The starting design is a helical minibinder of 66 residues that rests its first and third helices against a polyketide cyclase/dehydrase/lipid transport protein from Actinomycetes.

Target sequence: MPRFDVRARSSAPPPTIQRLLIDVTTWPNWQSFDSVEAIPSADNAWALRKRRVRTDIEIVDIVAYRGIGYTALRLVGMREYRADISLTPHPTEGTDIRWQATFTPKLAVLGQFWEWYLSRSMRRVVHSLARYAEL

Starting binder: NNDEEALRVLREVIRALISGKIEEAADLIEKLRERLSGRFSESVAFGIDMIEEALKEVRRRERRRR

Computed backbone of the complex, before any changes:
Amino acid sequence: MPRFDVRARSSAPPPTIQRLLIDVTTWPNWQSFDSVEAIPSADNAWALRKRRVRTDIEIVDIVAYRGIGYTALRLVGMREYRADISLTPHPTEGTDIRWQATFTPKLAVLGQFWEWYLSRSMRRVVHSLARYAEL
Amino acid sequence: NNDEEALRVLREVIRALISGKIEEAADLIEKLRERLSGRFSESVAFGIDMIEEALKEVRRRERRRR
Repeated sequence: MPRFDVRARSSAPPPTIQRLLIDVTTWPNWQSFDSVEAIPSADNAWALRKRRVRTDIEIVDIVAYRGIGYTALRLVGMREYRADISLTPHPTEGTDIRWQATFTPKLAVLGQFWEWYLSRSMRRVVHSLARYAEL
Repeated sequence: NNDEEALRVLREVIRALISGKIEEAADLIEKLRERLSGRFSESVAFGIDMIEEALKEVRRRERRRR
């Protein structure tokens, strides 16, 4: 099954990072999205735009100060996508961030490409989150 | 047909890309567009577009790393 699993350490405490994850309006500040809008038909669904491409997500799980789970309601090239972001307090201070996802590409031949591309892209994203949370 | 040929070439592009042979991957997909200027299914066309965009990003980063 196609997947990615990326990690970063932040000096920020888990509640600071959790707040950034739950408030999807902050995501353009540390990801390469141009804009974000709430989707009125659901309680916790968001449309993220980059140029002409729209990605819709829904936060389906929130574990207080320990992370979130989200699914894609719309993701170009994918049939299914589920991600889980885990926040583990570091023993001395800060947080270990782990961002995992599994997904089903519409075109199976592209599975290795999507794994390769998303692993590279999301590694940059999780490190951007870690640094942004320290500001 | 066009889709079957495109999928065969895409497997080669992906193999080159994962192996770090970025210029080889770029050449393969460019030739695919030139040779098969006909219609692809929406899924195949989108897959080609995504790989091309990824190639542009990778090449841009390699120029910066000098």

Binder helix 1 lies along the target's loop residues Leu107, Val109 and Leu110 and continues to Gln112, Phe113 and Trp116 in the adjoining helix. Binder helix 3 also covers target Phe113, reaching from Val76 and Gly77 to Tyr117 and Arg124. All structures and shifts in binding described here come from computation, and none has been checked by experiment.

## Round 1

Problem: Binder Gly47 in helix 3 just grazes target Leu110. What follows from mutating glycine 47 to leucine?

Solution: The variant is predicted to bind far worse and has no reliable pose. Glycine probably allows a close approach that leucine obstructs, and it stays.

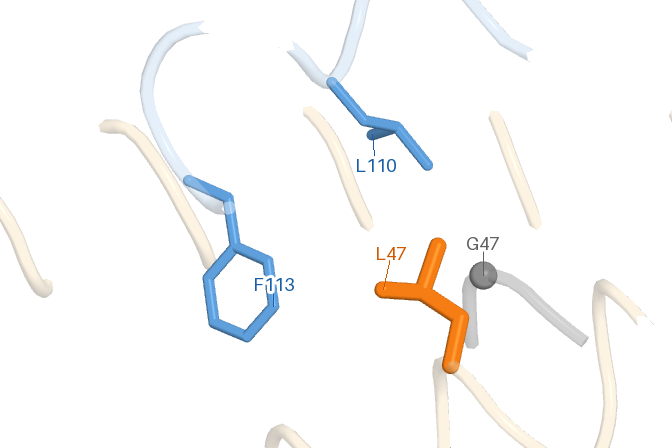
Glycine 47 to leucine, with the old side chain gray, the new one orange, and target Leu110 and Phe113 blue. In every panel, a dashed line is a polar contact in that particular model; the text counts only contacts that most of the models share.

## Round 2

Problem: Binder Arg61 lies against target Arg124, bringing two positive charges together. What does arginine 61 to alanine do?

Solution: Predicted binding is about the same, so the parent sequence stands. Alanine makes no lasting contact, and relief from repulsion may offset the lost packing.

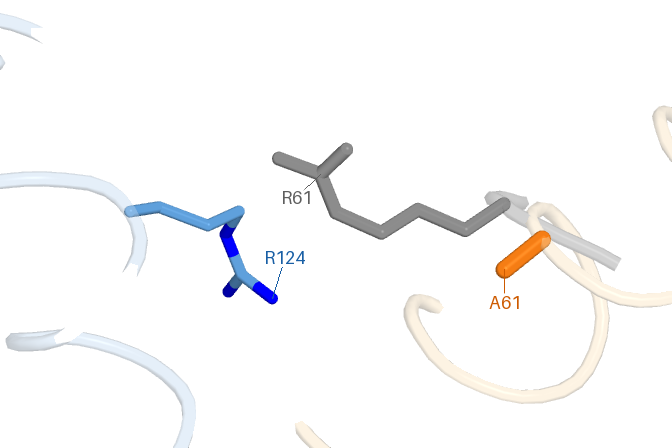
Arginine 61 to alanine beside target Arg124.

## Round 3

Problem: Binder Leu7 in helix 1 touches target Leu107 and Val109. How does leucine 7 to lysine fare?

Solution: This mutation is expected to help and enters the parent sequence. Lysine keeps only the Val109 contact, so packing does not explain the gain. Its charged tip may suit a partly exposed edge.

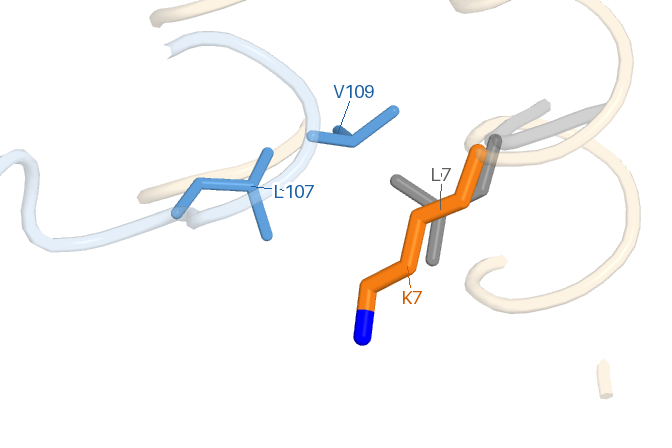
Leucine 7 to lysine with target Leu107 and Val109.

## Round 4

Problem: Binder Ile18 in helix 1 sits against target Gln112 and Trp116. What is the effect of isoleucine 18 to methionine?

Solution: It is expected to hurt badly and is dropped. Methionine retains Trp116 but loses Gln112, suggesting that a flexible, unbranched chain fits less well than compact isoleucine.

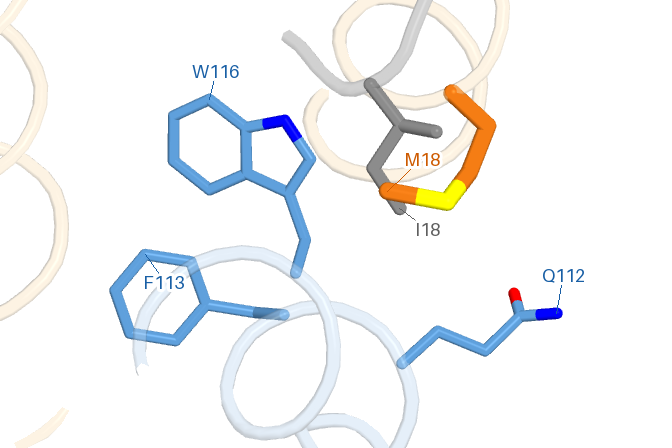
Isoleucine 18 to methionine near target Gln112, Phe113 and Trp116.

## Round 5

Problem: Binder Leu17 touches target Phe113 and Trp116, while binder Ile51 meets Phe113 from helix 3. What happens with leucine 17 to glutamate plus isoleucine 51 to alanine?

Solution: The pair is predicted to bind much worse and is discarded. No dependable pose emerges. Adding charge and removing bulk around an aromatic ring could both be costly, though their shares cannot be separated.

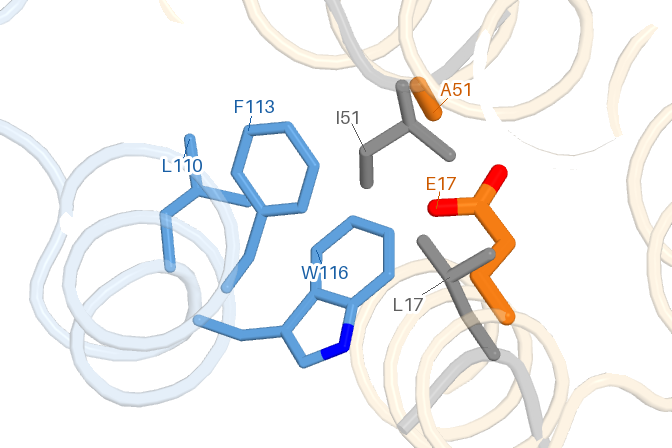
Leucine 17 to glutamate and isoleucine 51 to alanine, overlaid on the parent's pose, with target Leu110, Phe113 and Trp116.

## Round 6

Problem: Binder Ile14 in helix 1 nestles among target Leu110, Gln112 and Phe113. What comes of isoleucine 14 to leucine?

Solution: Predicted binding is far worse, and the binder cannot be placed with confidence. The two side chains are equal in size, so the position of the branch probably matters. Isoleucine remains.

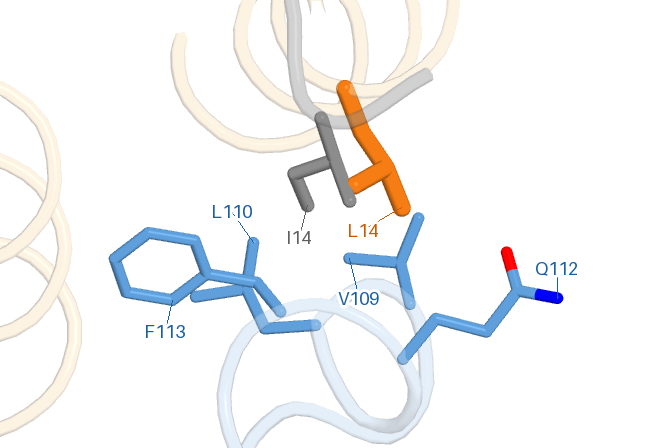
Isoleucine 14 to leucine among target Val109, Leu110, Gln112 and Phe113.

## Round 7

Problem: In helix 3, binder Met50 contacts target Phe113 and Trp114, and binder Glu53 forms a salt bridge with target Arg51. How do methionine 50 to phenylalanine and glutamate 53 to valine fare together?

Solution: They are expected to hurt, and the parent sequence is unchanged. Phenylalanine keeps both contacts and adds target Val76 and Tyr117, while valine loses the salt bridge. That loss may outweigh the extra packing, but neither mutation is tested alone.

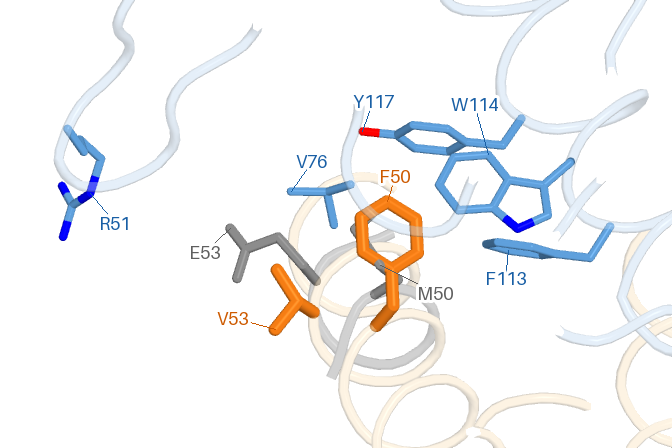
Methionine 50 to phenylalanine and glutamate 53 to valine with target Arg51, Val76, Phe113, Trp114 and Tyr117.

## Round 8

Problem: Binder Ala54 in helix 3 rests on target Phe113 and Tyr117. What does alanine 54 to glycine do?

Solution: The variant is predicted to bind worse, so alanine stays. Glycine only brushes Tyr117. Removing the methyl group likely leaves a gap and loosens the helix.

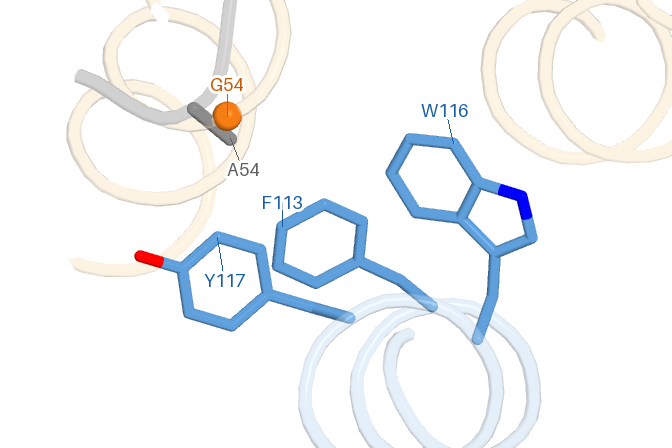
Alanine 54 to glycine facing target Phe113, Trp116 and Tyr117.

## Round 9

Problem: Binder Phe46 in helix 3 contacts target Val76, Gly77 and Trp114, and binder Arg61 adjoins target Arg124. What results from phenylalanine 46 to glutamate with arginine 61 to alanine?

Solution: Little change in binding is expected, and neither is kept. Glutamate touches target Val76, hydrogen bonds to the Gly77 backbone and forms a salt bridge with Lys106, while alanine has no steady partner. Binder Met50 gains target Val76, and binder Val58 gains target Arg120. These additions may balance the lost packing.

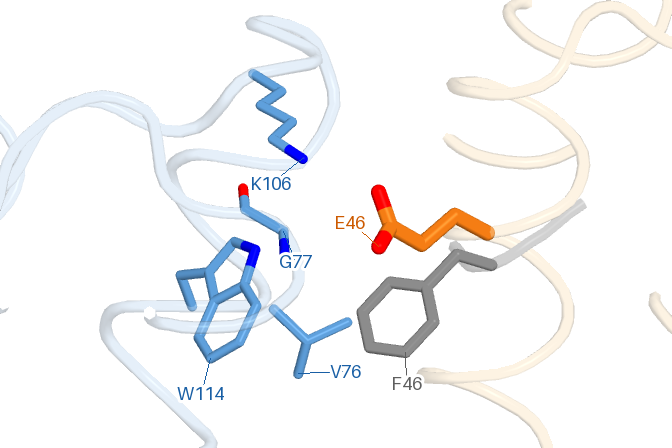
Phenylalanine 46 to glutamate with target Val76, Gly77, Lys106 and Trp114.

## Round 10

Problem: Binder Phe46 still lies on target Val76, Gly77 and Trp114. What about phenylalanine 46 to glutamate alone?

Solution: Predicted binding again holds level, leaving the parent sequence in place. Glutamate touches Val76 and pairs with target Lys106, and binder Met50 picks up target Val76 and Gly77. The ring seems replaceable, perhaps because its neighbour covers the loop.

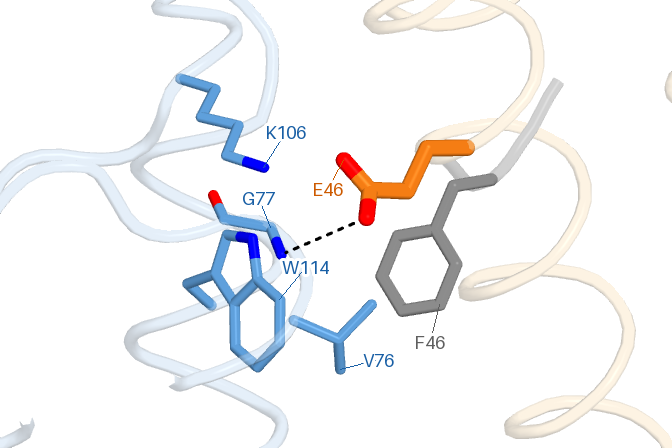
The single mutation phenylalanine 46 to glutamate near target Val76, Gly77, Lys106 and Trp114.

## Round 11

Problem: Binder Ile18 spans target Gln112 and Trp116. How does isoleucine 18 to tryptophan fare?

Solution: Tryptophan is expected to hurt greatly and is not kept. Like methionine, it touches Trp116 but gives up Gln112, which suggests that shape counts for more here than hydrophobic bulk.

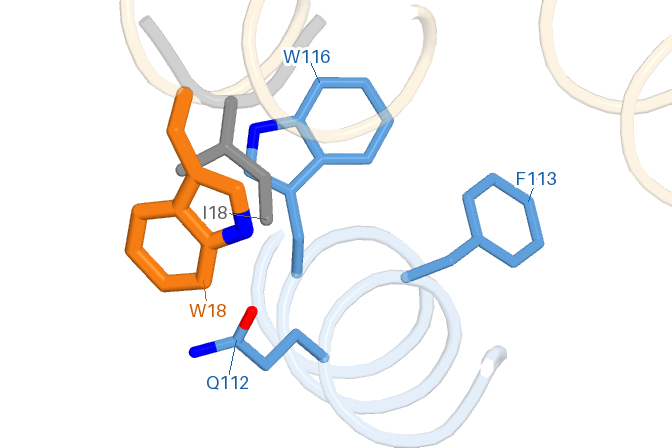
Isoleucine 18 to tryptophan beside target Gln112, Phe113 and Trp116.

## Round 12

Problem: In helix 3, binder Ser43 skims target Leu107, and binder Phe46 covers target Val76, Gly77 and Trp114. What follows from serine 43 to leucine with phenylalanine 46 to threonine?

Solution: This design is predicted to bind better and becomes the parent sequence. Leucine settles against target Lys106 and Leu107, threonine scarcely reaches Val76, and binder Met50 takes up Val76 and Gly77. Added nonpolar contact along the target's loops is a plausible reason, although the credit belongs to the pair.

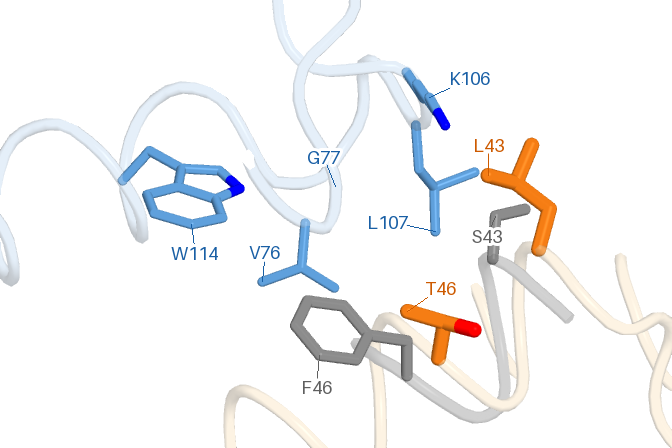
Serine 43 to leucine and phenylalanine 46 to threonine with target Val76, Gly77, Lys106, Leu107 and Trp114.

## Round 13

Problem: Binder Glu42 has no steady target partner, while binder Met50 now touches target Val76, Gly77 and Trp114. What do glutamate 42 to proline and methionine 50 to phenylalanine do?

Solution: Together they are expected to help, and both are carried forward. Phenylalanine keeps methionine's contacts and adds target Phe113. Proline stays clear of the target but may stiffen the start of helix 3. Unlike in round 7, binder Glu53 is intact and positions 43 and 46 have changed, so the ring's own contribution is uncertain.

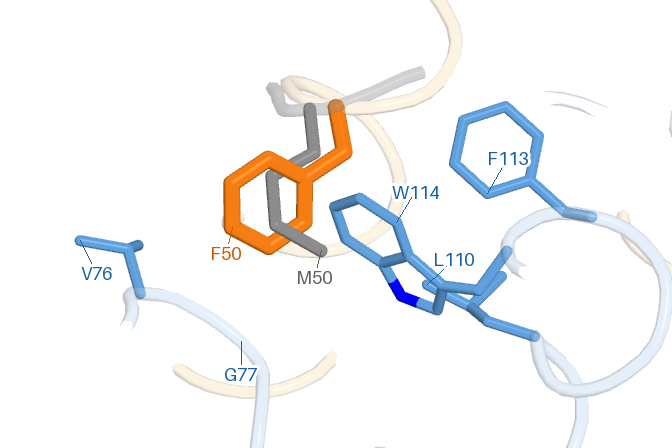
Methionine 50 to phenylalanine among target Val76, Gly77, Leu110, Phe113 and Trp114.

## Round 14

Problem: Binder Lys56 in helix 3 makes no lasting target contact. What is the effect of lysine 56 to arginine?

Solution: Predicted binding hardly moves, and lysine stays. Arginine keeps the charge and likewise finds no partner, so the interface is probably undisturbed.

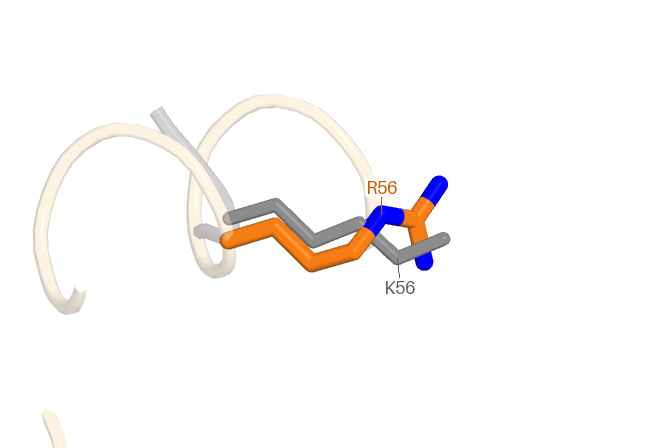
Lysine 56 to arginine, with no target residue near enough to draw.

## Round 15

Problem: Binder Ile51 presses on target Leu110 and Phe113, whereas binder Arg59 lacks a steady contact. How do isoleucine 51 to valine and arginine 59 to glutamine fare?

Solution: The variant is predicted to bind worse and is set aside. Valine holds Phe113 but loses Leu110, and glutamine stays off the target. Shorter reach at position 51 is a likely cause, though the lost charge at 59 could contribute.

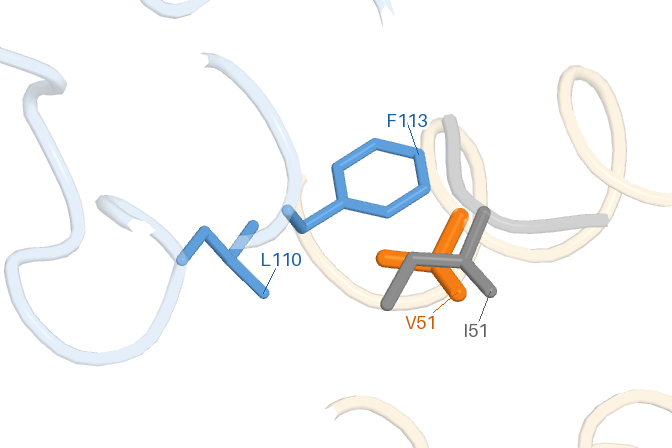
Isoleucine 51 to valine with target Leu110 and Phe113.

## Round 16

Problem: Binder Ile18 meets target Gln112 and Trp116. Binder Glu57 hydrogen bonds to target Tyr117 and forms a salt bridge with Arg124. What comes of isoleucine 18 to asparagine plus glutamate 57 to tryptophan?

Solution: The combination is expected to hurt severely and is dropped. Without a trustworthy pose, contacts cannot explain the result. Asparagine presumably packs poorly, and tryptophan cannot form the salt bridge, so either or both may be responsible.

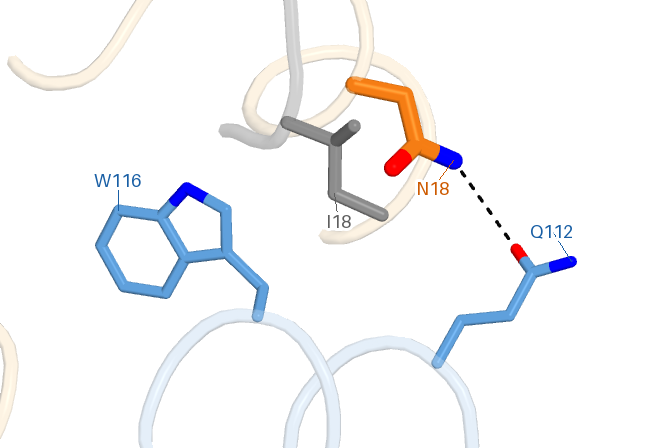
Isoleucine 18 to asparagine near target Gln112 and Trp116.

## Round 17

Problem: Binder Arg61 still leans on the like-charged target Arg124. What does arginine 61 to alanine do in the current parent sequence?

Solution: It is expected to be roughly neutral once more, and arginine remains. Alanine leaves Arg124 and only grazes target Arg120, so the arginine pairing seems to offer little net benefit.

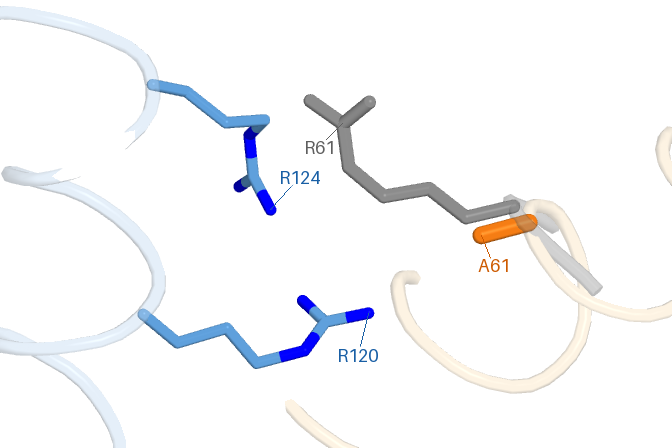
Arginine 61 to alanine with target Arg120 and Arg124.

## Round 18

Problem: Binder Ile18 contacts target Gln112 and Trp116, and binder Arg61 contacts target Arg124. What happens with isoleucine 18 to methionine and arginine 61 to lysine?

Solution: The design is predicted to bind far worse, and the parent sequence stands. Methionine again keeps only Trp116, while lysine preserves both the packing and the like charge at Arg124. Binder Leu10 gains target Leu110 and binder Glu62 forms a salt bridge with target Arg120, but binder Phe50 loses target Gly77. Methionine is the likelier cause, given its effect alone in round 4.

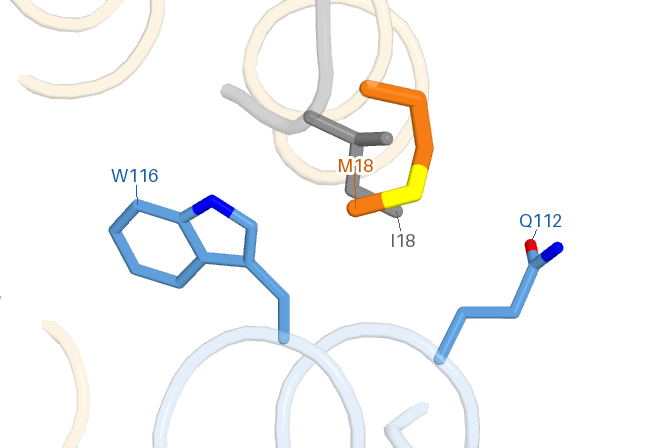
Isoleucine 18 to methionine beside target Gln112 and Trp116.

## What the target wants

The best design overall is: NNDEEAKRVLREVIRALISGKIEEAADLIEKLRERLSGRFSPLVATGIDFIEEALKEVRRRERRRR

It carries leucine 7 to lysine, glutamate 42 to proline, serine 43 to leucine, phenylalanine 46 to threonine and methionine 50 to phenylalanine. It is predicted to bind far better than the starting design, with a confidently modelled interface.

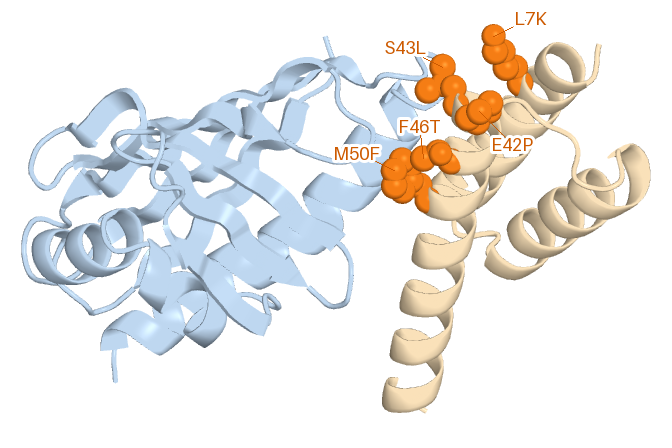
The final complex, with the target pale blue, the binder pale orange and side chains that differ from the start as orange spheres.

The predictions favor a closely fitted nonpolar surface around target Leu110, Phe113 and Trp116. On binder helix 1, that means isoleucine at 14 and 18 and leucine at 17. On helix 3, it means glycine at 47, isoleucine at 51 and alanine at 54. Binder Leu43 and Phe50 extend the packing over the target's loops, although each is favored only alongside a second mutation. Binder Glu57 supplies polar links to target Tyr117 and Arg124. Lysine is preferred to leucine at binder position 7, while 46, 56 and 61 appear more tolerant.

The predictions argue against reshaping the isoleucines at 14 and 18, adding bulk at 47 or trimming 54. On the weaker evidence of paired mutations, they also discourage a charge at 17, a shorter side chain at 51 and the loss of glutamate at 53 or 57.